# A nanobody against a DUF3783 domain-containing protein, one mutation at a time

The target is a DUF3783 domain-containing protein from Lachnospiraceae, and the binder is a nanobody of 116 residues. Every structure and every binding effect described here is a prediction; nothing has been measured.

Target sequence: MEKILLFHGDTETERKVRNVANRLKMNMTSMSDPDPDSLLEDLAQGREVSQDVSANPEASLLLFCGLREKRLDKLLFELRREEVTVEYKAILTPVNRTWTLRHLCLEMQREKAAISRKS

Starting nanobody sequence: EVQLVESGGGLVQAGGSLGLSCSASGLVSTIATMGWYRQAPGKQREFVARIYNDGSTNYADTVKGRFTISRDNAKNTVYLQMNSLKPEDTAVYYCSSFSIFLRRYWGQGTLVTVSS

Predicted structure:
């Protein structure tokens, strides 16, 4: 099932992503304060554990689920055309589906740091 | 970030075979696919073969039936077995990885020369 998860998006970002998802007939879920210890596959199924912690802002993230290469390319084009701005984008794979959101975010930070060290 | 190192290139006669390997290091947990591209002199880089995390594969039409991609997950290494080589297969072969964060990384390439 083609699905887009938006984490830590503001109202304008959520509206834009929902417009793109509707246009492409993809499912979309927005989570402003997901439990970082949730597994990615559980979050993709809409299974989240409520946190009592008031959010410290985290970076905005789009997670793409169940998209074949051509559908992903079309989604990325439409997101750019709609001027969607998020700090990170990632895909859900058979390997990372059992990662926690915390683990995914750590790997994103490590990759970003490694890229910044290259000039 | 992922570093990719190819090996196995060289000179081979038409009709012969050659095996390439590519070792990945660095943030290997972020790799979504690995594959091979090639660039002949004066031509654009073209897709050859790809292997996904679930083991499924995809090949360019020009190499189907002659080339086989495989992977050793424990060693983070992919292989390209090239059989029935033709002079048209002469190129620099590049290992490539595509990350779950939508970034592509390249090796430095290994030259394969197929003499007639």
């Amino acid at each position: 099932m083609e699905k887009i998860l938006l984490f830590h998006g503001d109202t304008e970002t959520e509206r834009k992503v929902r417009n793109v998802a509707n246009r492409l007939k993809m499912n979309m879920t927005s989570m402003s304060d997901p439990d970082p210890d949730s597994l990615l596959e559980d979050l993709a199924q809409g299974r989240e554990v409520s946190q009592d912690v008031s959010a410290n802002p985290e970076a905005s993230l789009l997670l793409f689920c169940g998209l074949r290469e051509k559908r992903l390319d079309k989604l990325l084009f439409e997101l750019r055309r709609e001027e969607v701005t998020v700090e990170y984008k990632a895909i859900l794979t058979p390997v990372n589906r059992t990662w926690t959101l915390r683990h995914l975010c750590l790997e994103m930070q490590r990759e970003k740091a490694a890229i910044s060290r290259k000039s | 970030e992922v570093q990719l190192v190819e090996s196995g290139g060289g000179l081979v006669q038409a009709g012969g075979s050659l095996g390439l390997s590519c070792s990945a290091s660095g943030l290997v947990s972020t790799i979504a696919t690995m594959g091979w591209y090639r660039q002949a002199p004066g031509k654009q880089r073209e897709f050859v073969a790809r292997i996904y995390n679930d083991g499924s594969t995809n090949y360019a039409d020009t190499v189907k039936g002659r080339f086989t991609i495989s992977r050793d997950n424990a060693k983070n290494t992919v292989y390209l077995q090239m059989n029935s080589l033709k002079p048209e297969d002469t190129a620099v072969y590049y290992c490539s990885s595509f990350s779950i964060f939508l970034r592509r990384y390249w090796g430095q390439g290994t030259l394969v020369t197929v003499s007639s």

## The starting design and how it sits

Residues are numbered in order along each chain. The nanobody's third loop, CDR3, does most of the work in the starting model. Its Ile100 lies against the target's Ile91 and Trp99 and pairs with Ile91 backbone to backbone. Phe101 reaches the target's Ala90 and the helix carrying Leu104, Glu107, Met108 and Glu111. Leu102 fills a greasy spot made by the target's Phe64 and Leu76 and the side chain of Lys89. Nearby, Arg103 rests on the target's Ile115, and Tyr105 hydrogen-bonds to Glu111.

CDR2 covers another edge. Arg50 forms a salt bridge with the target's Glu69, and Asn53 touches Val95 in a target loop. From CDR1, Leu27 lies against the target's Arg110 and Glu111, and Ser29 against Trp99. At the nanobody's first residue, Glu1 pairs with the target's Lys118.

In each trial, mutations are made in the working design, which is the best so far. At first, that is the starting design.

## Trial 1: S29I/Y52A

This trial puts isoleucine at Ser29 in CDR1 and alanine at Tyr52 in CDR2. Predicted affinity is far lower, and the starting design remains the working design.

Ser29 had been touching the target's Trp99, while Tyr52 only grazed Glu69. The double mutant has no reliably modelled placement, so its new contacts cannot be read. Alanine removes the whole aromatic ring of Tyr52, which may matter, but the two mutations came together and neither can be blamed alone.

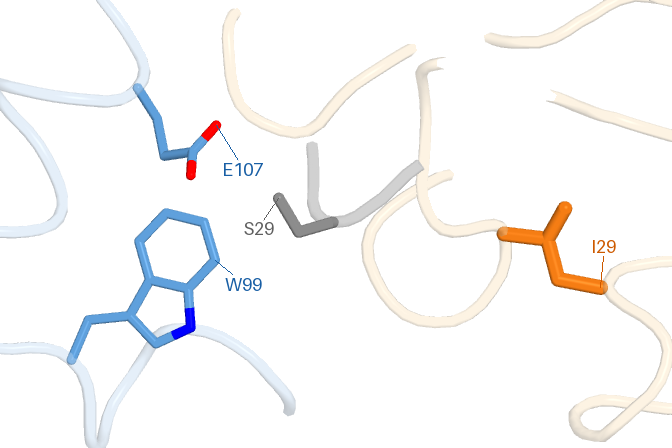
S29I, with the variant laid onto the earlier design's pose, near the target's Trp99 and Glu107; the old side chain is gray, the new one orange and the target's residues blue. Dashes in these pictures mark polar contacts in a single prediction; only those that persist from model to model count as bonds in the text.

## Trial 2: L102S

Here Leu102, in CDR3, becomes serine. The change is strongly disfavored by the calculation, and the working design stays as it was.

Leu102 had been buried against the target's Phe64, Leu76 and Lys89. With serine, the model gives no dependable binding position. The likely reason is that serine is small and polar, a poor replacement for leucine in a largely nonpolar spot.

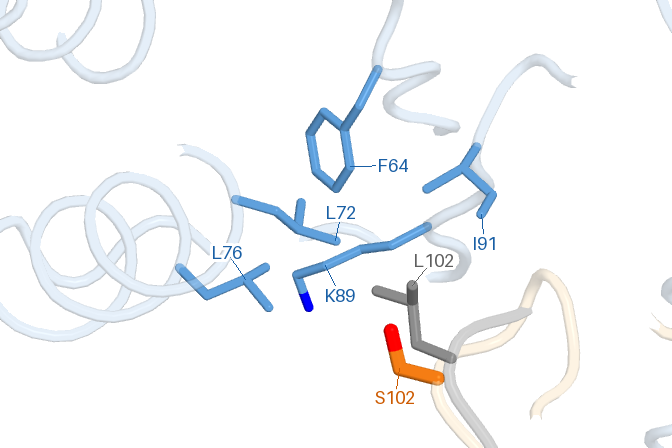
L102S, with the variant laid onto the earlier design's pose, near the target's Phe64, Leu72, Leu76, Lys89 and Ile91.

## Trial 3: T33N/N53L

Two positions change: Thr33 in CDR1 becomes asparagine, and Asn53 in CDR2 becomes leucine. Predicted affinity rises, and this double mutant becomes the working design.

Residue 33 has no steady contact with the target before or after. Residue 53 goes from touching only Val95 to covering the target's Thr93, Pro94 and Val95. In CDR3, Phe98 and Leu102 now reach the target's Ile91, while Ile100 loses its packing there. Leucine's larger nonpolar surface may suit this loop, but the trial cannot say which mutation brings the gain.

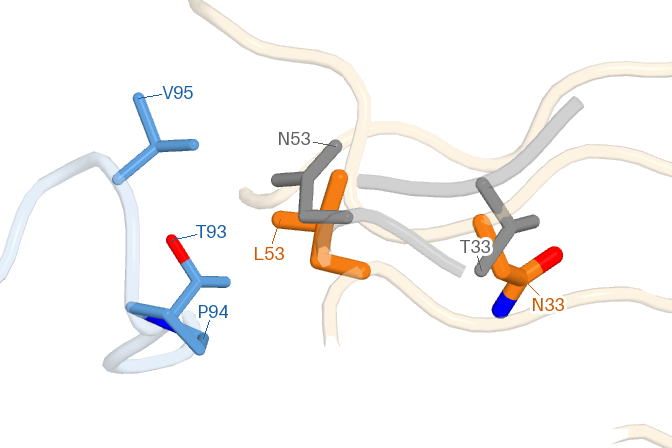
T33N and N53L, with the target's Thr93, Pro94 and Val95.

## Trial 4: Y52W/L53K

Tyr52 becomes tryptophan and its neighbor Leu53 becomes lysine, both in CDR2. Predicted affinity is lower, so the working design keeps Tyr52 and Leu53.

Tyr52 had been hydrogen-bonded to the target's Glu69; Trp52 lies on Arg68 instead. Lys53 holds on to Val95 but gives up Thr93 and Pro94. Ile100 regains the target's Ile91 and adds Asn96, while Phe98 and Leu102 let go of Ile91. A charged lysine may fit poorly beside Pro94 and Val95, though the paired change leaves the cause open.

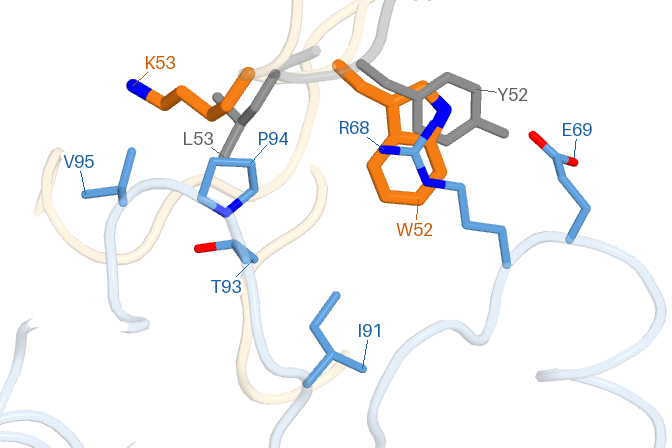
Y52W and L53K, with the target's Arg68, Glu69, Ile91, Thr93, Pro94 and Val95.

## Trial 5: Y52M

Tyr52 is mutated again, this time alone and to methionine. Predicted affinity is about unchanged, and the working design keeps its tyrosine.

Tyr52's hydrogen bond to the target's Glu69 disappears, since methionine's side chain has no hydroxyl, and Met52 only brushes that residue. The hydrogen bond therefore seems to add little to the prediction in this setting.

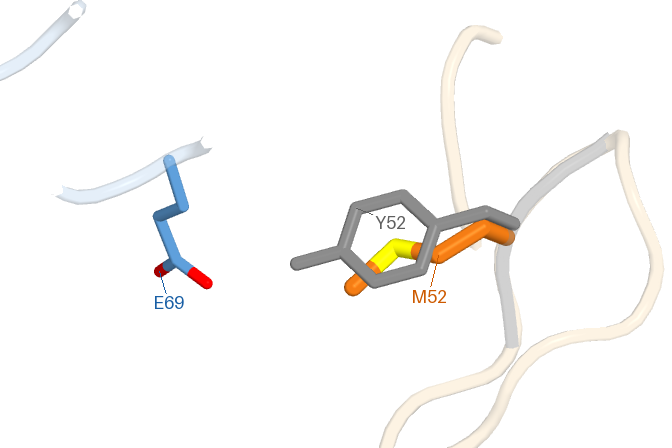
Y52M, with the target's Glu69.

## Trial 6: S56G

Ser56, in CDR2, becomes glycine. The mutation is favored by the calculation, and the working design now carries Gly56.

The residue itself hardly meets the target's Arg68 either way, so the visible differences lie elsewhere. Arg50 now packs against the target's Glu69 as well as pairing with it. Tyr52's side chain hydrogen-bonds to the backbone of Glu69, and Ile100 again packs on Ile91. In exchange, Leu27 loses Arg110 and Glu111. Glycine, having no side chain, may let CDR2 settle a little differently, but that is only an inference.

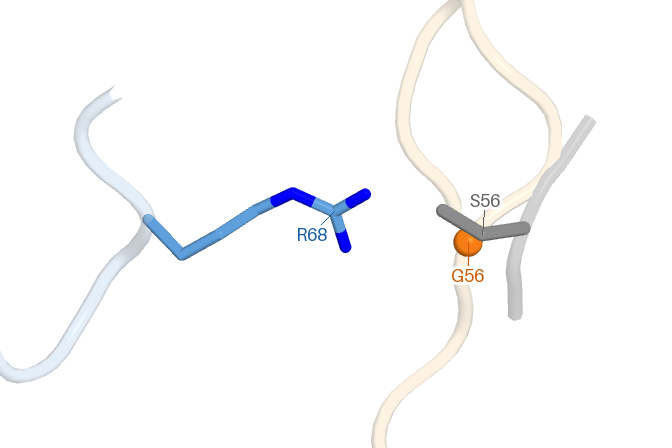
S56G, with the target's Arg68.

## Trial 7: R50G/L102S

Arg50 in CDR2 becomes glycine while Leu102 in CDR3 becomes serine. Predicted affinity falls sharply, and the working design is kept.

Arg50 had been paired with the target's Glu69, and Leu102 had been packed among Leu76, Lys89 and Ile91. The double mutant cannot be placed with confidence. Serine at 102 was costly by itself in trial 2, so the extra price of losing the arginine's positive charge cannot be separated out.

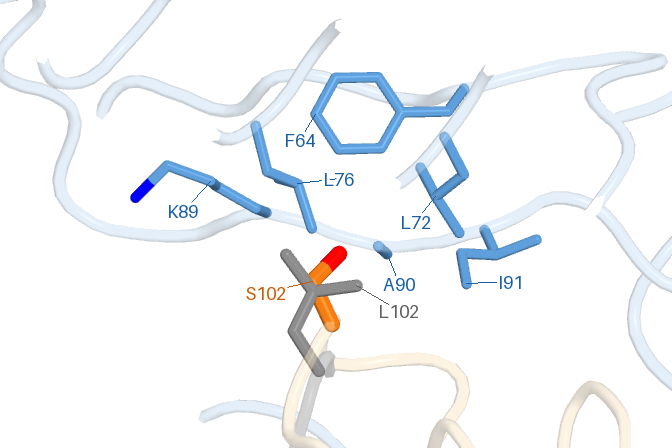
L102S, with the target's Phe64, Leu72, Leu76, Lys89, Ala90 and Ile91.

## Trial 8: I100H

Ile100, near the middle of the CDR3 contact, becomes histidine. The calculation disfavors it strongly, and the working design retains isoleucine.

His100 keeps the backbone pairing with the target's Ile91 and still touches Ile91 and Trp99. It even gains contacts and hydrogen bonds with Thr93 and Asn96. Elsewhere, Leu53 loses Thr93, Phe98 loses Ile91 and Leu102 loses Leu76. The contacts do not account for so large a drop; perhaps a polar ring is simply less at home here than isoleucine.

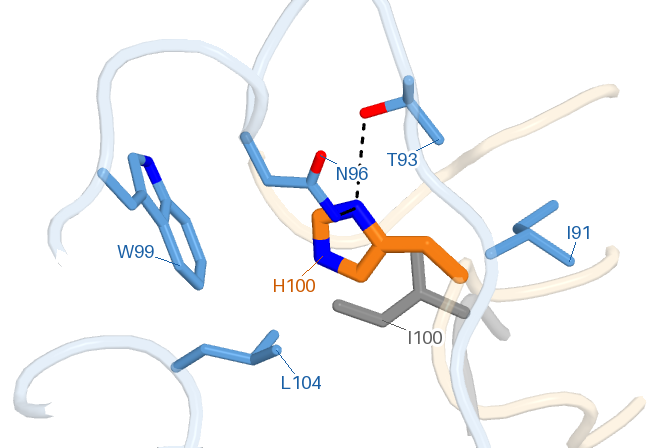
I100H, with the target's Ile91, Thr93, Asn96, Trp99 and Leu104.

## Trial 9: L53I

Leu53 in CDR2 becomes isoleucine. Predicted affinity barely moves, and the working design keeps leucine.

Both side chains cover the target's Thr93, Pro94 and Val95. They are similar in size and equally nonpolar, which fits the flat result.

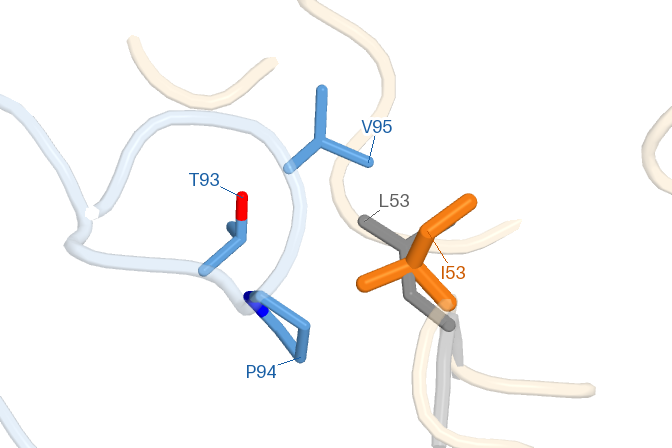
L53I, with the target's Thr93, Pro94 and Val95.

## Trial 10: L53Q

The same leucine now becomes glutamine. There is again no real change in predicted affinity, and Leu53 stays in the working design.

Gln53 still lies on the target's Pro94 and Val95 but no longer on Thr93. An uncharged polar side chain appears to be tolerated at this edge.

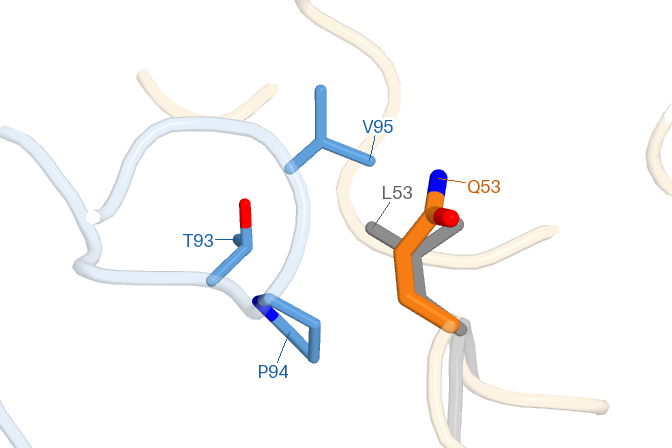
L53Q, with the target's Thr93, Pro94 and Val95.

## Trial 11: A32L

Ala32, in CDR1, becomes leucine. Predicted affinity is far lower, and the working design keeps alanine.

Ala32 had only grazed the target's Ile91 and Thr93, whereas Leu32 packs properly on Ile91. That local gain comes with losses around it: Arg50 no longer packs on Glu69, and Tyr52 leaves Arg68 and trades its hydrogen bond to Glu69's backbone for one to its side chain. Arg103 picks up Glu111. The bulkier leucine may be pushing neighboring contacts out of place.

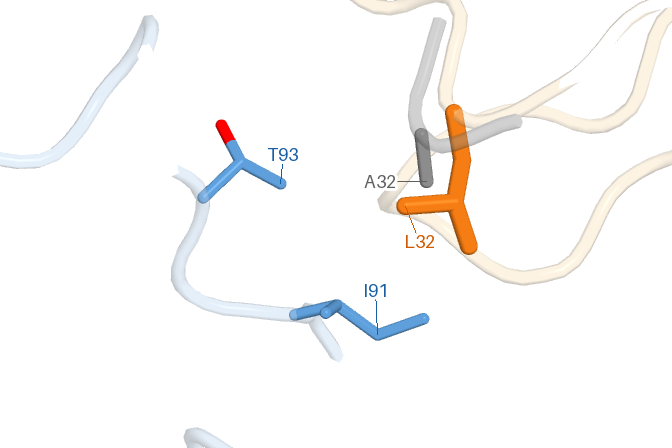
A32L, with the target's Ile91 and Thr93.

## Trial 12: R50N/F101N

Arg50 in CDR2 and Phe101 in CDR3 both become asparagine. The pair is heavily disfavored by the calculation, and neither mutation is carried forward.

Asn50 replaces the salt bridge to the target's Glu69 with a hydrogen bond. Asn101 keeps only Met108, where Phe101 had also covered Ala90, Leu104, Glu107 and Glu111. Leu27 regains Glu111, and Tyr52 shifts its hydrogen bond from Glu69's backbone to its side chain. Losing both a charge and a large aromatic ring plausibly hurts, but their shares are unknown.

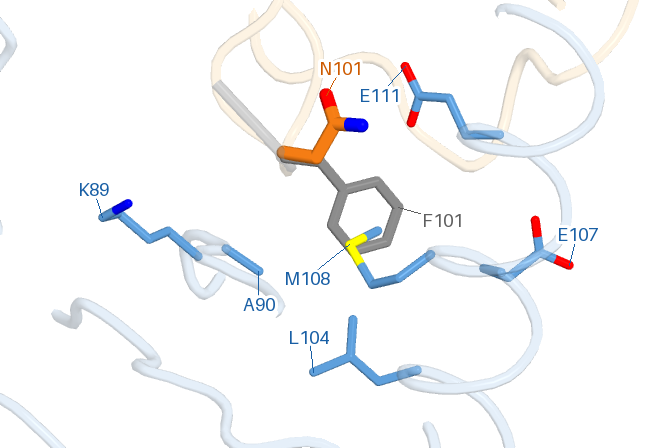
F101N, with the target's Lys89, Ala90, Leu104, Glu107, Met108 and Glu111.

## Trial 13: L53T

Leu53 becomes threonine. Predicted affinity holds about level, and the working design is unchanged.

Thr53 is shorter and touches only the target's Val95, giving up Thr93 and Pro94, while Leu27 regains Glu111. The wider coverage offered by leucine thus seems to count for little, which weakens the idea that it explains the gain in trial 3.

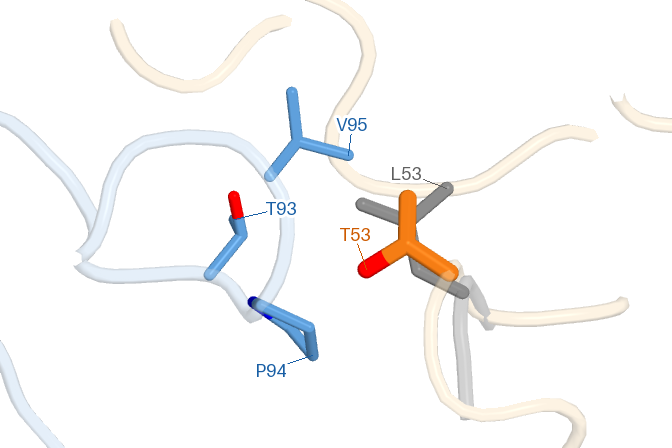
L53T, with the target's Thr93, Pro94 and Val95.

## Trial 14: F101P

Phe101 in CDR3 becomes proline, with no other mutation. Predicted affinity drops steeply, and phenylalanine stays.

Phe101 had spanned the target's Ala90, Leu104, Glu107, Met108 and Glu111. With proline, no trustworthy placement emerges. Proline lacks the large aromatic side chain that covered this surface, a likely part of the loss.

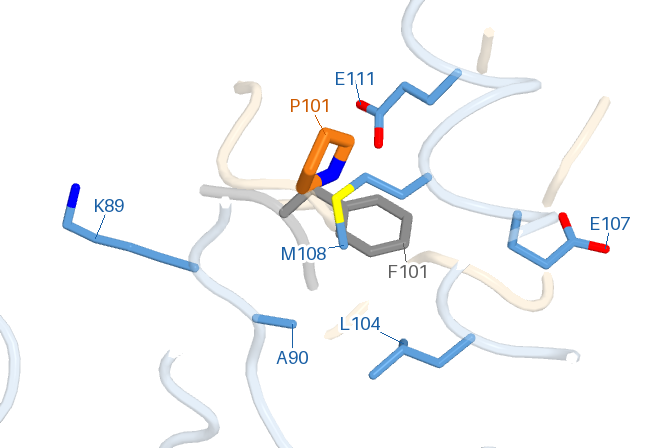
F101P, with the variant laid onto the earlier design's pose, near the target's Lys89, Ala90, Leu104, Glu107, Met108 and Glu111.

## Trial 15: L102E

Leu102 in CDR3 becomes glutamate. This too is strongly disfavored by the calculation, and the working design keeps its leucine.

Leu102 had been packed on the target's Leu76, Lys89 and Ile91. The glutamate variant has no well-defined modelled position. Lys89 might seem to invite a negative charge, but the nonpolar neighbors probably make a charged side chain costly here.

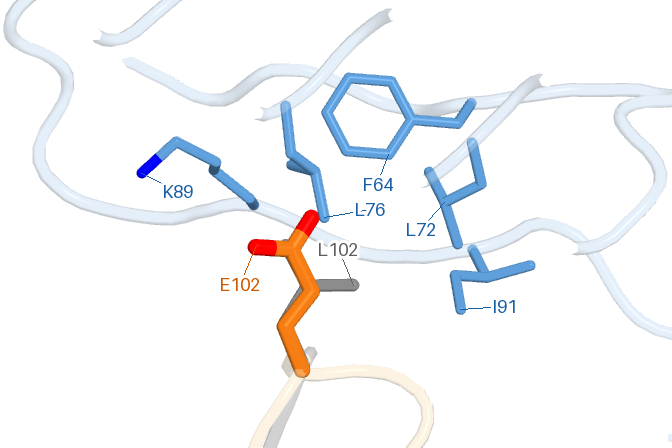
L102E, with the target's Phe64, Leu72, Leu76, Lys89 and Ile91.

## Trial 16: N58E

Asn58, toward the end of CDR2, becomes glutamate. Predicted affinity is far higher, and the mutation joins the working design.

Asn58 had no steady partner, and Glu58 only skims the target's Arg68. Phe98 also gains contact with Glu69. Opposite charges on Glu58 and Arg68 may attract, but such slight contact does not fully explain so large a gain.

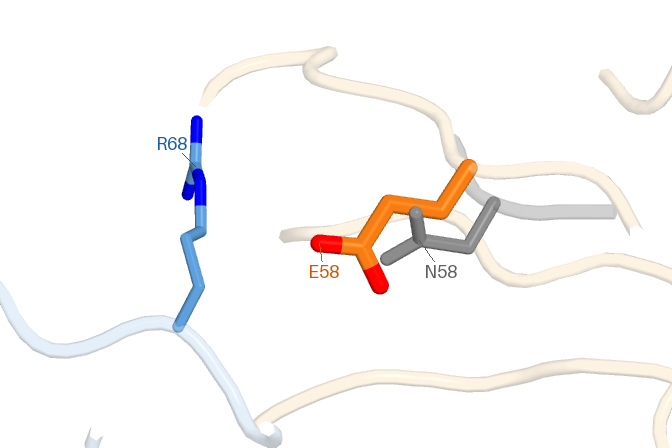
N58E, with the target's Arg68.

## The final design

The best design overall is the one from trial 16. It differs from the start by T33N, N53L, S56G and N58E, and its predicted affinity is far higher than the starting design's.

Final nanobody sequence: EVQLVESGGGLVQAGGSLGLSCSASGLVSTIANMGWYRQAPGKQREFVARIYLDGGTEYADTVKGRFTISRDNAKNTVYLQMNSLKPEDTAVYYCSSFSIFLRRYWGQGTLVTVSS

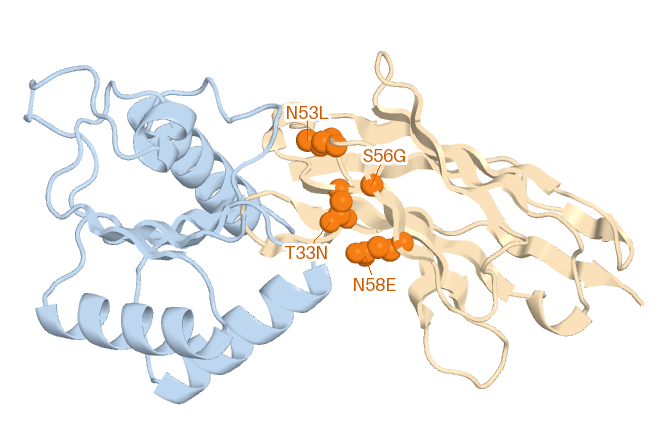
The whole final complex, with the target pale blue, the binder pale orange and the side chains that differ from the start shown as orange spheres.

## What this target wants from a binder

The predictions favor a nonpolar CDR3 center set against the target's Ile91 strand and neighboring helices. Position 102 wants leucine: serine and glutamate both fail there in the calculation. Position 101 wants a large aromatic side chain; proline alone is very costly, and asparagine does badly alongside a change at 50. Position 100 favors isoleucine over histidine, even though histidine makes more contacts.

Around the target's Arg68 and Glu69, matched charge looks useful. Glu58 brings a large predicted gain near Arg68, and in the final model Asp54 pairs with Arg68 while Arg50 and Arg104 pair with Glu69. Keeping Arg50 is sensible but not proven, since both of its replacements came with a harmful or potentially harmful partner.

Small residues suit two places: alanine at 32, where leucine is much worse, and glycine at 56. Position 53 is forgiving, with leucine, isoleucine, glutamine and threonine about equal; lysine was tried only beside Trp52, so its own effect is unclear. At 52, methionine matches tyrosine, while alanine and tryptophan were tested only in losing pairs. Asn33 hydrogen-bonds to Glu69 in the final model, but its share of the gain in trial 3 remains unresolved.

The main things to avoid are polar or charged replacements in the CDR3 center and extra bulk at position 32. New contacts alone are a poor guide: His100 and Leu32 both gained some and still lost predicted affinity.